The target is a nuclear transport factor 2 family protein from a Dehalococcoidia bacterium, and the sequence here may be a single domain of it. Its binding site spans helices, strands and loops, with a mix of aromatic, aliphatic, polar and charged side chains.

Target sequence: MATETASPTTLDTLIEERDITRVLMLYARAIDRIDPELLKSCFHPDAVLRYGDDTTPEAFAANAPNGLGAYRFTQHRVGNVIIDIEGDFAWCESYCLARHRIPSGEGKVDVDFLWGGRYVDRFERRNGEWRILRRTVVHDYTRYDPVTETWPGAPAFTQGQHSTDDIVYQR

Starting design, a 74-residue minibinder: GKKEPTPNARKFTAAMRRRIDELSAEIAALEAEAGDDEDSPAAKRARDLDSARFALELLLRVALPLDSPRYLFV

Predicted starting complex, target first:
């Protein structure tokens, strides 16, 4: 049960929750577009990231592109967000459903690697900005799904890019 | 800057290698059971396991130069 010290709902807490939620959304963008500077911006420099073992935002951003680059694309869906604000700190739970397309060898269909899990985060506001100070990745499940058929009309659409060449960076 | 794997990273890559070896043995057994019948349940199962093995081999290749399997789940 959350303590009664959690901030009451006011216009200011709604604005703060919106700002925290945007950090979670930008995290998903940074991963799916392989944008290490945006990825680092989601965390305070002294944050501790527990993805299995602990790491830092600097190391995470420097190394994550190598793993992400092995997939044709990734798509991180982050939602079901609960935020408890206590002064300059916030406790956040969010769910992630991530799809990673694994390219298969000749004569084999691609395989989607699905991961379901949660981000259990402590946020801190510093100089008016909320960023993640501690993250624990909670694993719930994985699944491999063969990709048998793709829609032949898809090439007529704007193609998503697993890079910062994506249309989302063009204004 | 290549880093040495942590003890947990070594455990994960070792587990992945063991599972790949187990899948290879299981696939071989299923292929022997199926013989030339490519539509048998054994043949279909072997192809499913082969796809899973290939996916796991890809993940292992990604994991080996990293200091942690965390970069498979970002």
């Amino acid at each position: 049960m959350a303590t009664e010290t959690a901030s009451p709902t006011t216009l200011d807490t709604l604005i703060e929750e919106r700002d925290i939620t945007r950090v979670l959304m930008l995290y998903a963008r940074a991963i799916d577009r392989i944008d290490p500077e945006l990825l680092k911006s989601c965390f305070h420099p002294d944050a501790v990231l527990r993805y299995g073992d602990d790491t830092t935002p600097e190391a995470f951003a420097a190394n994550a592109p190598n793993g992400l680059g092995a997939y044709r694309f990734t798509q991180h869906r982050v939602g079901n967000v609960i935020i408890d604000i206590e002064g300059d700190f916030a406790w956040c739970e969010s769910y992630c459903l991530a799809r990673h397309r694994i390219p298969s060898g000749e004569g084999k269909v691609d395989v989607d690697f699905l991961w379901g899990g949660r981000y259990v985060d402590r946020f801190e506001r510093r100089n008016g900005e909320w960023r993640i100070l501690r993250r624990t990745v909670v694993h719930d499940y994985t699944r491999y799904d063969p990709v048998t058929e793709t829609w032949p009309g898809a090439p007529a659409f704007t193609q998503g890019q697993h890079s910062t060449d994506d249309i989302v960076y063009q204004r | 800057g290549k880093k040495e794997p942590t003890p947990n990273a070594r455990k994960f890559t070792a587990a992945m290698r063991r599972r790949i070896d187990e899948l290879s043995a299981e696939i071989a057994a299923l292929e022997a059971e199926a013989g030339d019948d490519e539509d048998s349940p054994a043949a279909k199962r072997a192809r499913d396991l082969d796809s899973a093995r290939f996916a796991l081999e890809l993940l292992l290749r990604v994991a080996l130069p990293l200091d942690s399997p965390r970069y498979l789940f970002v």

All structures and binding effects here are computed, not measured, and may be mistaken. The starting design has no reliable placement on the target. Each variant is made from, and compared with, the best design so far, called the parent.

## Arg70 to lysine

Lysine goes in place of Arg70, in the binder's C-terminal loop, with no real change in predicted affinity. The replacement keeps the positive charge, but neither design docks convincingly, so there are no contacts to compare. The parent stays.

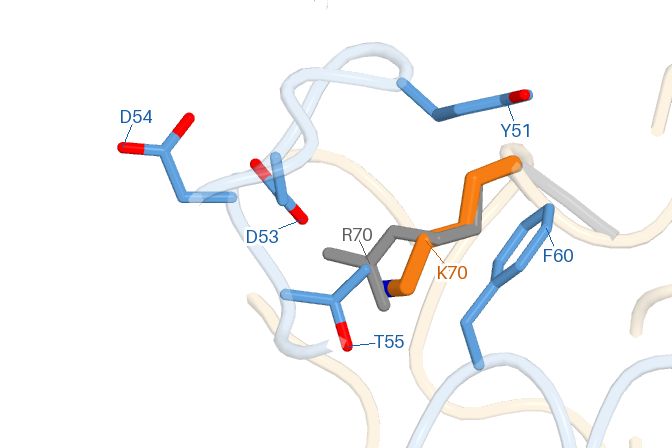
Lysine (orange) in place of Arg70 (gray), with target residues Tyr51, Asp53, Asp54, Thr55 and Phe60 in blue. The close-ups each come from a single predicted structure, whose polar contacts are dashed; only those that persist from model to model count as bonds in the text.

## Arg70 to alanine

With alanine in place of Arg70, the binder's modelled hold on the target is neither tighter nor looser. The charge and most of the side chain are gone, and the placement remains uncertain. Arg70 is kept, though a tie between two poorly placed designs says little about its value.

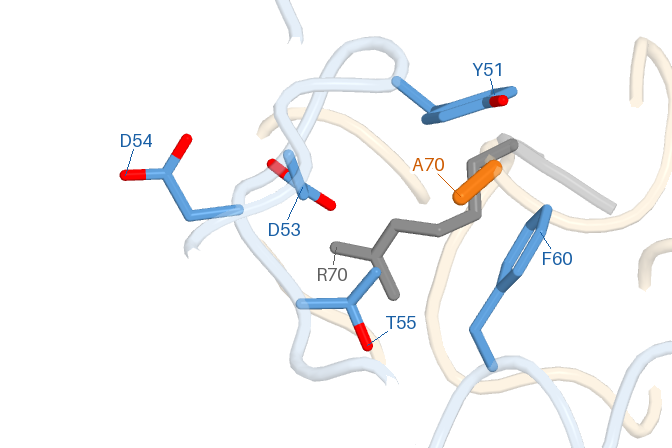
Alanine in place of Arg70, with target Tyr51, Asp53, Asp54, Thr55 and Phe60.

## Val74 to leucine

As far as predicted binding goes, leucine in place of Val74 is beneficial. The binder now takes a defined position, with the backbone of this last residue hydrogen-bonded to target His76. Valine has the same backbone groups, so leucine presumably helps indirectly, its longer side chain perhaps seating the tail better. Leu74 is carried forward.

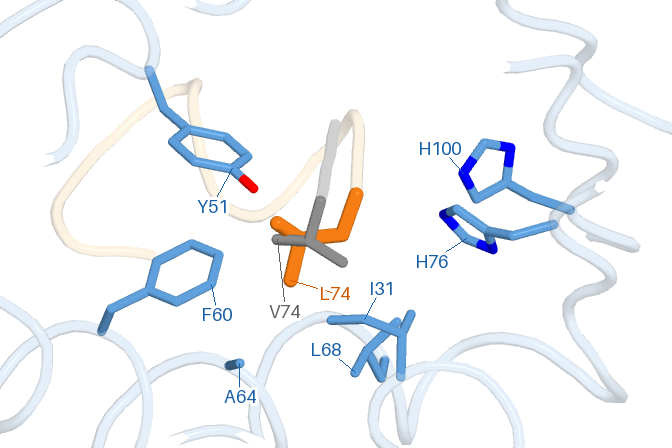
Leucine in place of Val74, with target residues including Ile31, Phe60, Leu68 and His76.

## Phe73 to asparagine

The binder with asparagine in place of Phe73 is a far weaker predicted hit than the parent. This loop phenylalanine only grazes target His100, yet with asparagine the complex is no longer well defined. A small polar amide may be a poor substitute for hydrophobic bulk here. Phe73 stays.

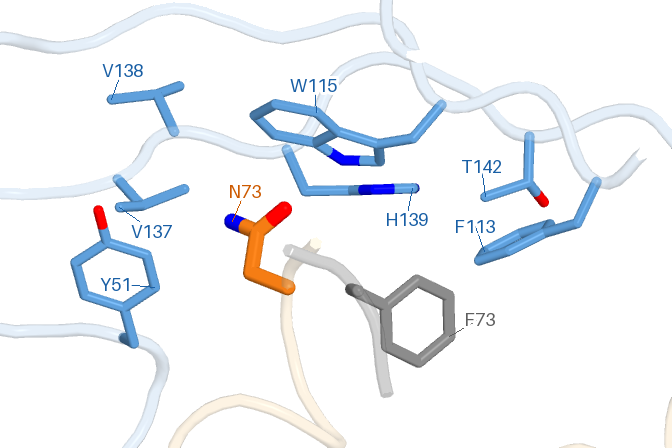
Asparagine in place of Phe73, with target residues including Tyr51, Phe113 and Trp115.

## Lys2 to arginine

Relative to the parent, arginine in place of Lys2 seems to leave modelled complex formation unaffected. Neither residue makes a lasting contact with the target from the binder's N-terminal loop, which fits a neutral exchange of positive side chains. The replacement is not kept.

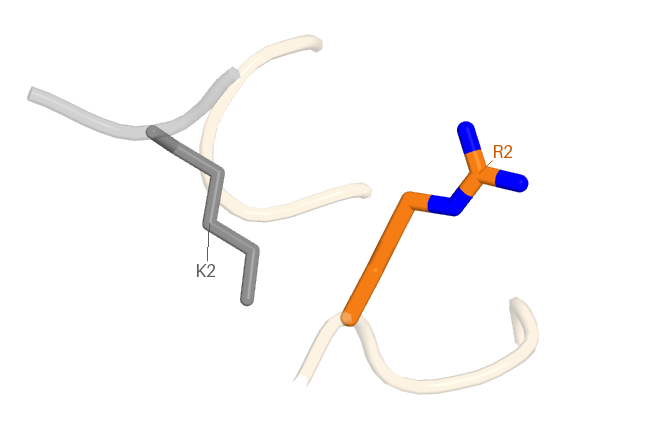
Arginine in place of Lys2, with the parent overlaid on the new pose and no target residue near enough to draw.

## Leu59 to tyrosine

Tyrosine goes in place of Leu59, in the binder's second helix, and the predicted outcome is a large loss of affinity. Leucine rests against target Ile102 and Phe113, whereas the variant cannot be placed reliably. The ring's size, its polar hydroxyl or both could suit this hydrophobic patch poorly. Leu59 stays.

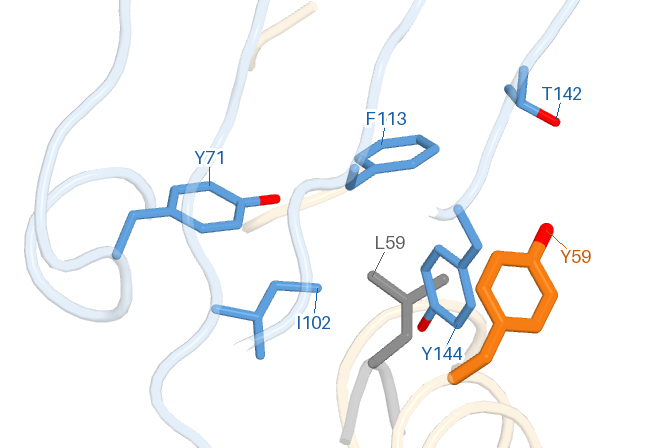
Tyrosine in place of Leu59, with target Tyr71, Ile102, Phe113, Thr142 and Tyr144.

## Leu59 to phenylalanine

Phenylalanine in place of Leu59 leaves the binder's computed hold about the same. The ring meets target Ile102 and Phe113, as leucine does. Since an aromatic ring fits, tyrosine's trouble probably lies in its hydroxyl, which adds length and is costly to bury without a partner. The parent keeps leucine.

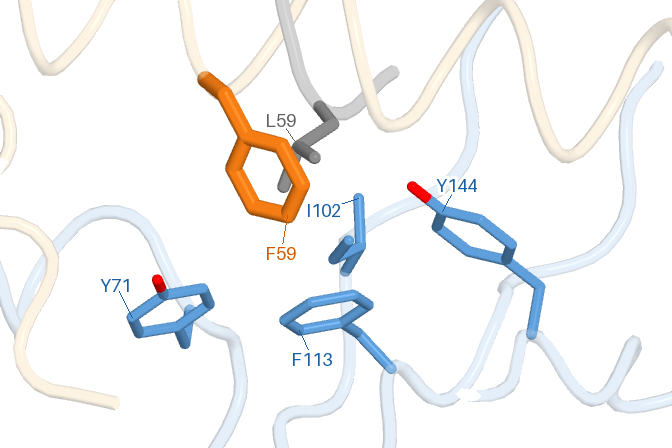
Phenylalanine in place of Leu59, with target Tyr71, Ile102, Phe113 and Tyr144.

## Phe54 to glutamate

For predicted binding, glutamate in place of Phe54 is neutral. On the second helix, phenylalanine lies against target Ser104. Glutamate instead hydrogen-bonds to the backbone of target Gly105 and lies along target Lys108, forming a salt bridge. Binder Arg53 also comes close to that lysine, and repulsion between their like charges may offset the gain. Phe54 stays.

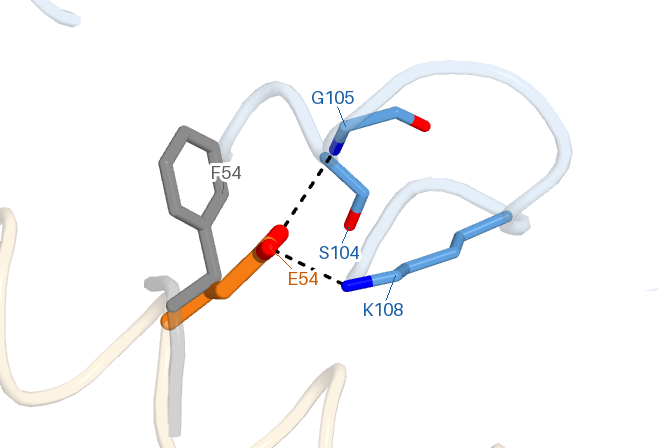
Glutamate in place of Phe54, with the parent overlaid on the new pose, beside target Ser104, Gly105 and Lys108.

## Glu57 to arginine

The binder with arginine in place of Glu57 is predicted to be a comparable hit to the parent. This second-helix position has no persistent target contact with either charge. Nearby binder Phe54 picks up contacts with target Ile102 and Gly105, to no evident benefit, and the parent is unchanged.

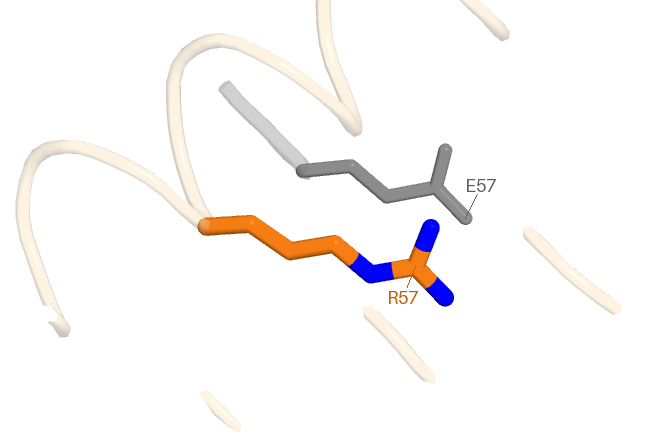
Arginine in place of Glu57, with no target residue close enough to show.

## Leu72 to valine

Relative to the parent, valine in place of Leu72 seems to strongly disfavor modelled complex formation. This tail leucine hydrogen-bonds through its backbone to target Tyr71, and the variant has no dependable docking. Valine branches at the beta carbon, next to the backbone, and may restrict the shape the tail needs. Leu72 stays.

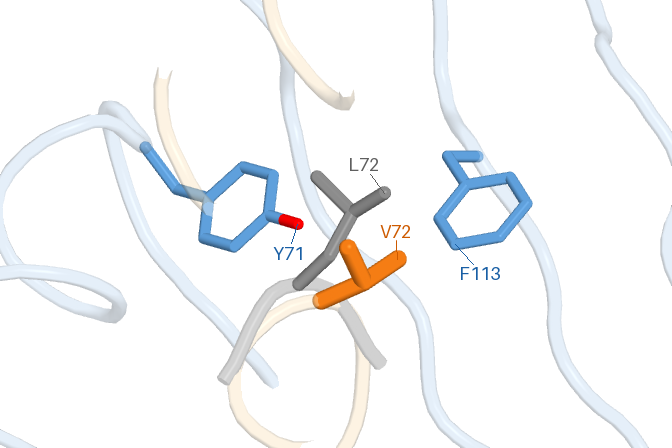
Valine in place of Leu72, with target Tyr71 and Phe113.

## Tyr71 to methionine

Methionine in place of the binder's Tyr71 brings a large predicted loss of affinity. The tyrosine extends from the tail to lie against Phe60 and Asn63 on a target helix. With methionine the placement becomes uncertain, suggesting that a flexible chain cannot stand in for the broad, rigid ring. Tyrosine is retained.

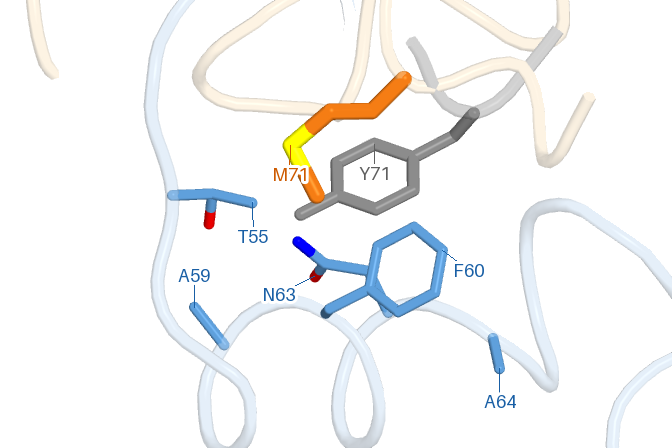
Methionine in place of binder Tyr71, with target Thr55, Ala59, Phe60, Asn63 and Ala64.

## Pro65 to methionine

With methionine in place of Pro65, the binder's predicted hold is looser. The proline, in the loop after the second helix, has no consistent target contact, so contacts do not explain why the variant loses its defined pose. Proline's restricted backbone may help orient the tail. Pro65 stays.

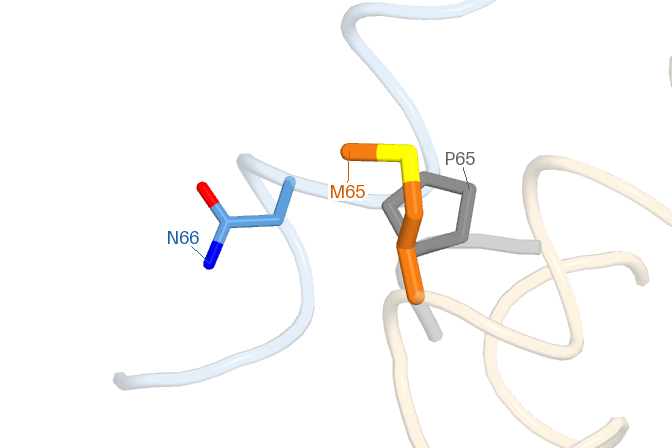
Methionine in place of Pro65, with target Asn66.

## Arg70 to glutamine

As far as computed binding goes, glutamine in place of Arg70 is detrimental. In this parent, arginine lies against target Tyr51, Asp53 and Thr55 and hydrogen-bonds to the backbone of target Asp54. The variant does not dock convincingly, perhaps because a shorter, neutral side chain suits this acidic loop less well. The earlier ties with lysine and alanine come from a parent with no settled pose to lose. Arg70 stays.

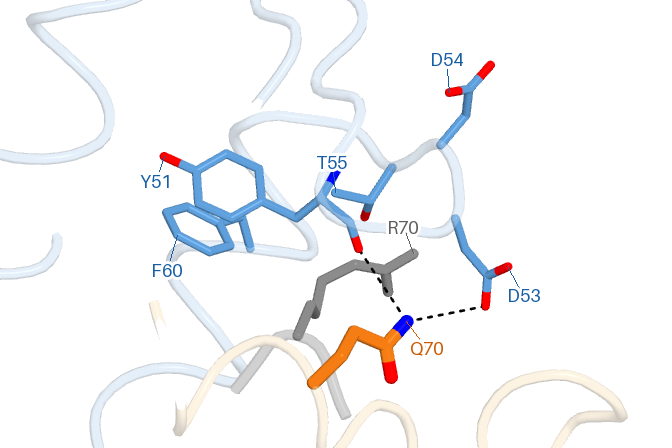
Glutamine in place of Arg70, with target Tyr51, Asp53, Asp54, Thr55 and Phe60.

## Ala55 to isoleucine

The binder with isoleucine in place of Ala55 is a weaker predicted hit than the parent. Alanine on the second helix already touches target Tyr144, and the variant has no clear placement. The larger, branched side chain probably crowds a close approach between helix and target. Ala55 stays.

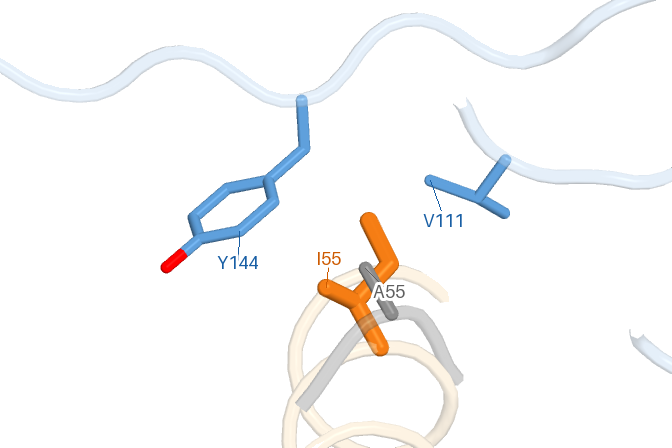
Isoleucine in place of Ala55, with target Val111 and Tyr144.

## Phe73 to isoleucine

Relative to the parent, isoleucine in place of Phe73 seems to favor modelled complex formation. Where phenylalanine only brushes target His100, isoleucine nestles against target Tyr51, His100, Phe113 and Trp115, and its backbone hydrogen-bonds to target His76.

Binder Leu72 and Leu74 gain backbone hydrogen bonds to target His100 and Tyr27 respectively, and binder Leu66 meets target Gly67. Taken with the asparagine result, this suggests that the aromatic surroundings prefer a side chain that is both compact and hydrophobic. Ile73 is carried forward.

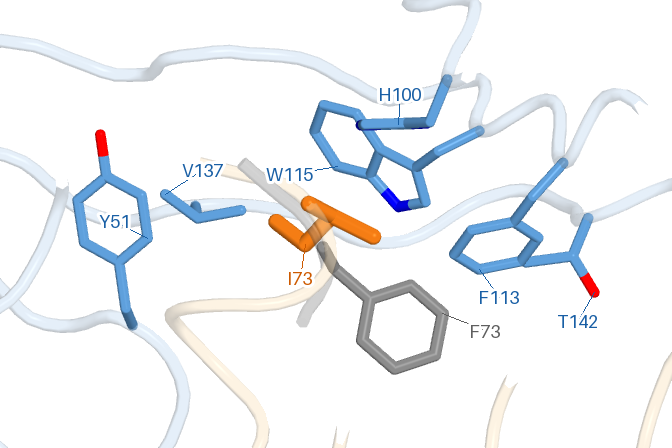
Isoleucine in place of Phe73, with target residues including Tyr51, His100, Phe113 and Trp115.

## Ala52 to isoleucine

Isoleucine goes in place of Ala52, on the second helix, and the predicted outcome is a large gain of affinity. Alanine makes no lasting contact, whereas isoleucine reaches target Tyr144 and Pro146. Covering these rings with a hydrophobic side chain is a likely source of the gain.

Elsewhere, binder Asn8 meets target Asp53, binder Asp48 meets target Pro146, and binder Asp50 forms a salt bridge with target Lys108. Binder Phe54, Ala55 and Leu58 lose their respective contacts with target Val111, Tyr144 and Ser104, suggesting that the helix shifts. Ile52 is carried forward.

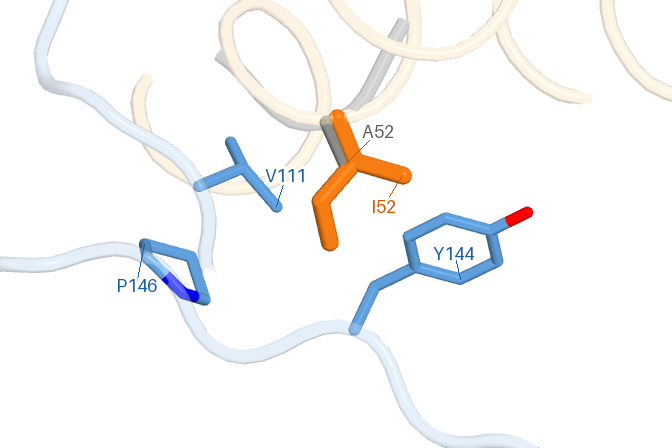
Isoleucine in place of Ala52, with the parent overlaid on the new pose, beside target Val111, Tyr144 and Pro146.

## Leu72 to threonine

Threonine in place of Leu72 loosens the binder's modelled hold. The backbone hydrogen bond to target Tyr71 survives, but those from binder Ser51 to target Val109 and from binder Leu74 to target Tyr27 are lost, as is the contact of binder Val62 with target Ala70. New contacts from binder Thr6, Leu59 and Leu66 to target Asp53, Tyr144 and Asn63 respectively do not appear to compensate. Threonine is beta-branched like valine, which supports the idea that this shape hinders the tail here. Leu72 stays.

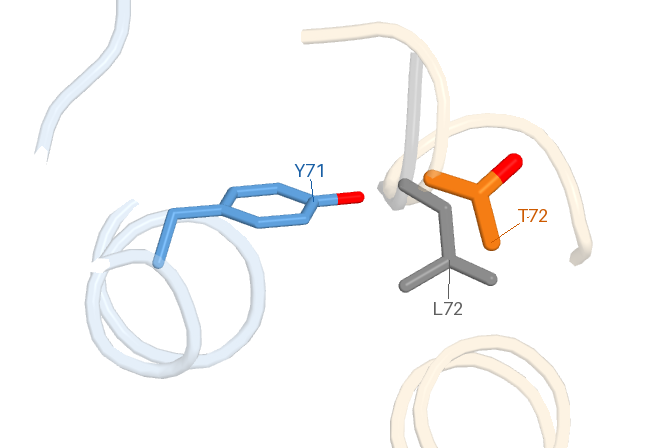
Threonine in place of Leu72, with target Tyr71.

## Ser51 to tyrosine

For predicted binding, tyrosine in place of Ser51 is detrimental. Serine on the second helix hydrogen-bonds to the backbone of target Val109. Tyrosine instead lies against target Tyr144 and Pro146 and hydrogen-bonds to the backbone of target Asp145.

The contacts of binder Asn8, Asp48 and Asp50 that came with Ile52 disappear, while those given up by binder Phe54, Ala55 and Leu58 return. The ring may compete with Ile52 for the same patch and push the helix back toward its earlier position. Ser51 stays.

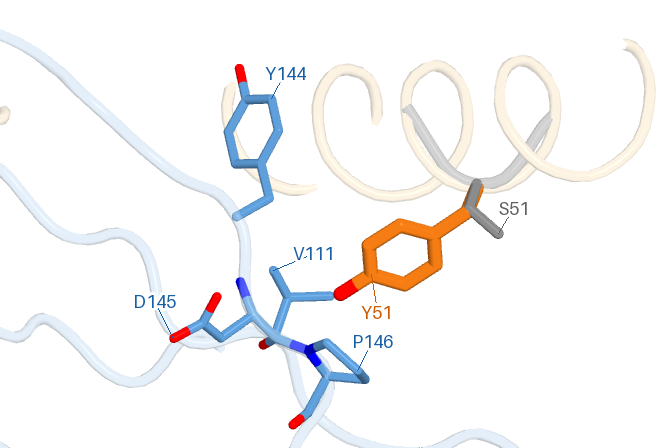
Tyrosine in place of Ser51, with the parent overlaid on the new pose, beside target Val111, Tyr144, Asp145 and Pro146.

## The best design and what the target favors

The best design has isoleucine in place of Ala52, isoleucine in place of Phe73 and leucine in place of Val74. It ranks far above the start in predicted binding, and its interface is modelled with confidence.

Final sequence: GKKEPTPNARKFTAAMRRRIDELSAEIAALEAEAGDDEDSPAAKRARDLDSIRFALELLLRVALPLDSPRYLIL

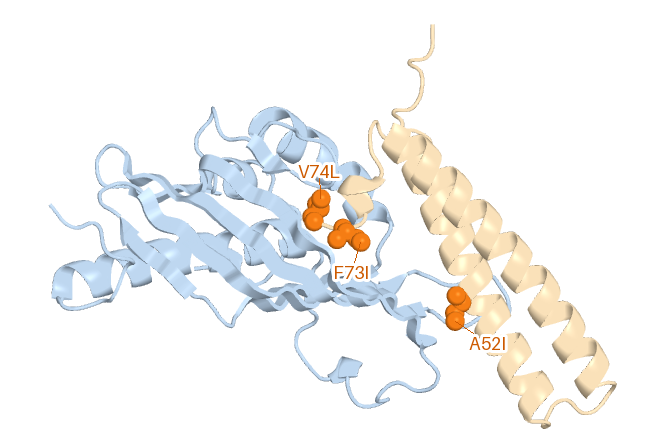
The final complex, with the target pale blue, the binder pale orange and the side chains that differ from the start as orange spheres.

The predictions favor a binder that engages this target mainly through its C-terminal tail and second helix. In the tail, they favor arginine at 70 along the target's acidic loop, tyrosine at 71 against target Phe60, and leucine at 72, whose backbone bonds to target Tyr71. Position 73 does best with a compact hydrophobic side chain against target Phe113 and Trp115. Leucine at 74 rests among target Ile31, Phe60, Ala64 and Leu68, while its backbone bonds to target Tyr27, Tyr51 and Tyr119.

On the helix, the predictions favor a small hydrogen-bonding residue at 51, a larger aliphatic one at 52 to reach target Tyr144 and Pro146, alanine at 55, and leucine or phenylalanine at 59 against target Ile102 and Phe113. Binder positions 2, 54 and 57 tolerate the replacements tried. The predictions argue against bulk at 51 or 55, tyrosine at 59, beta branching at 72 and a polar amide at 73, and against giving up the binder's Pro65, Arg70 or Tyr71.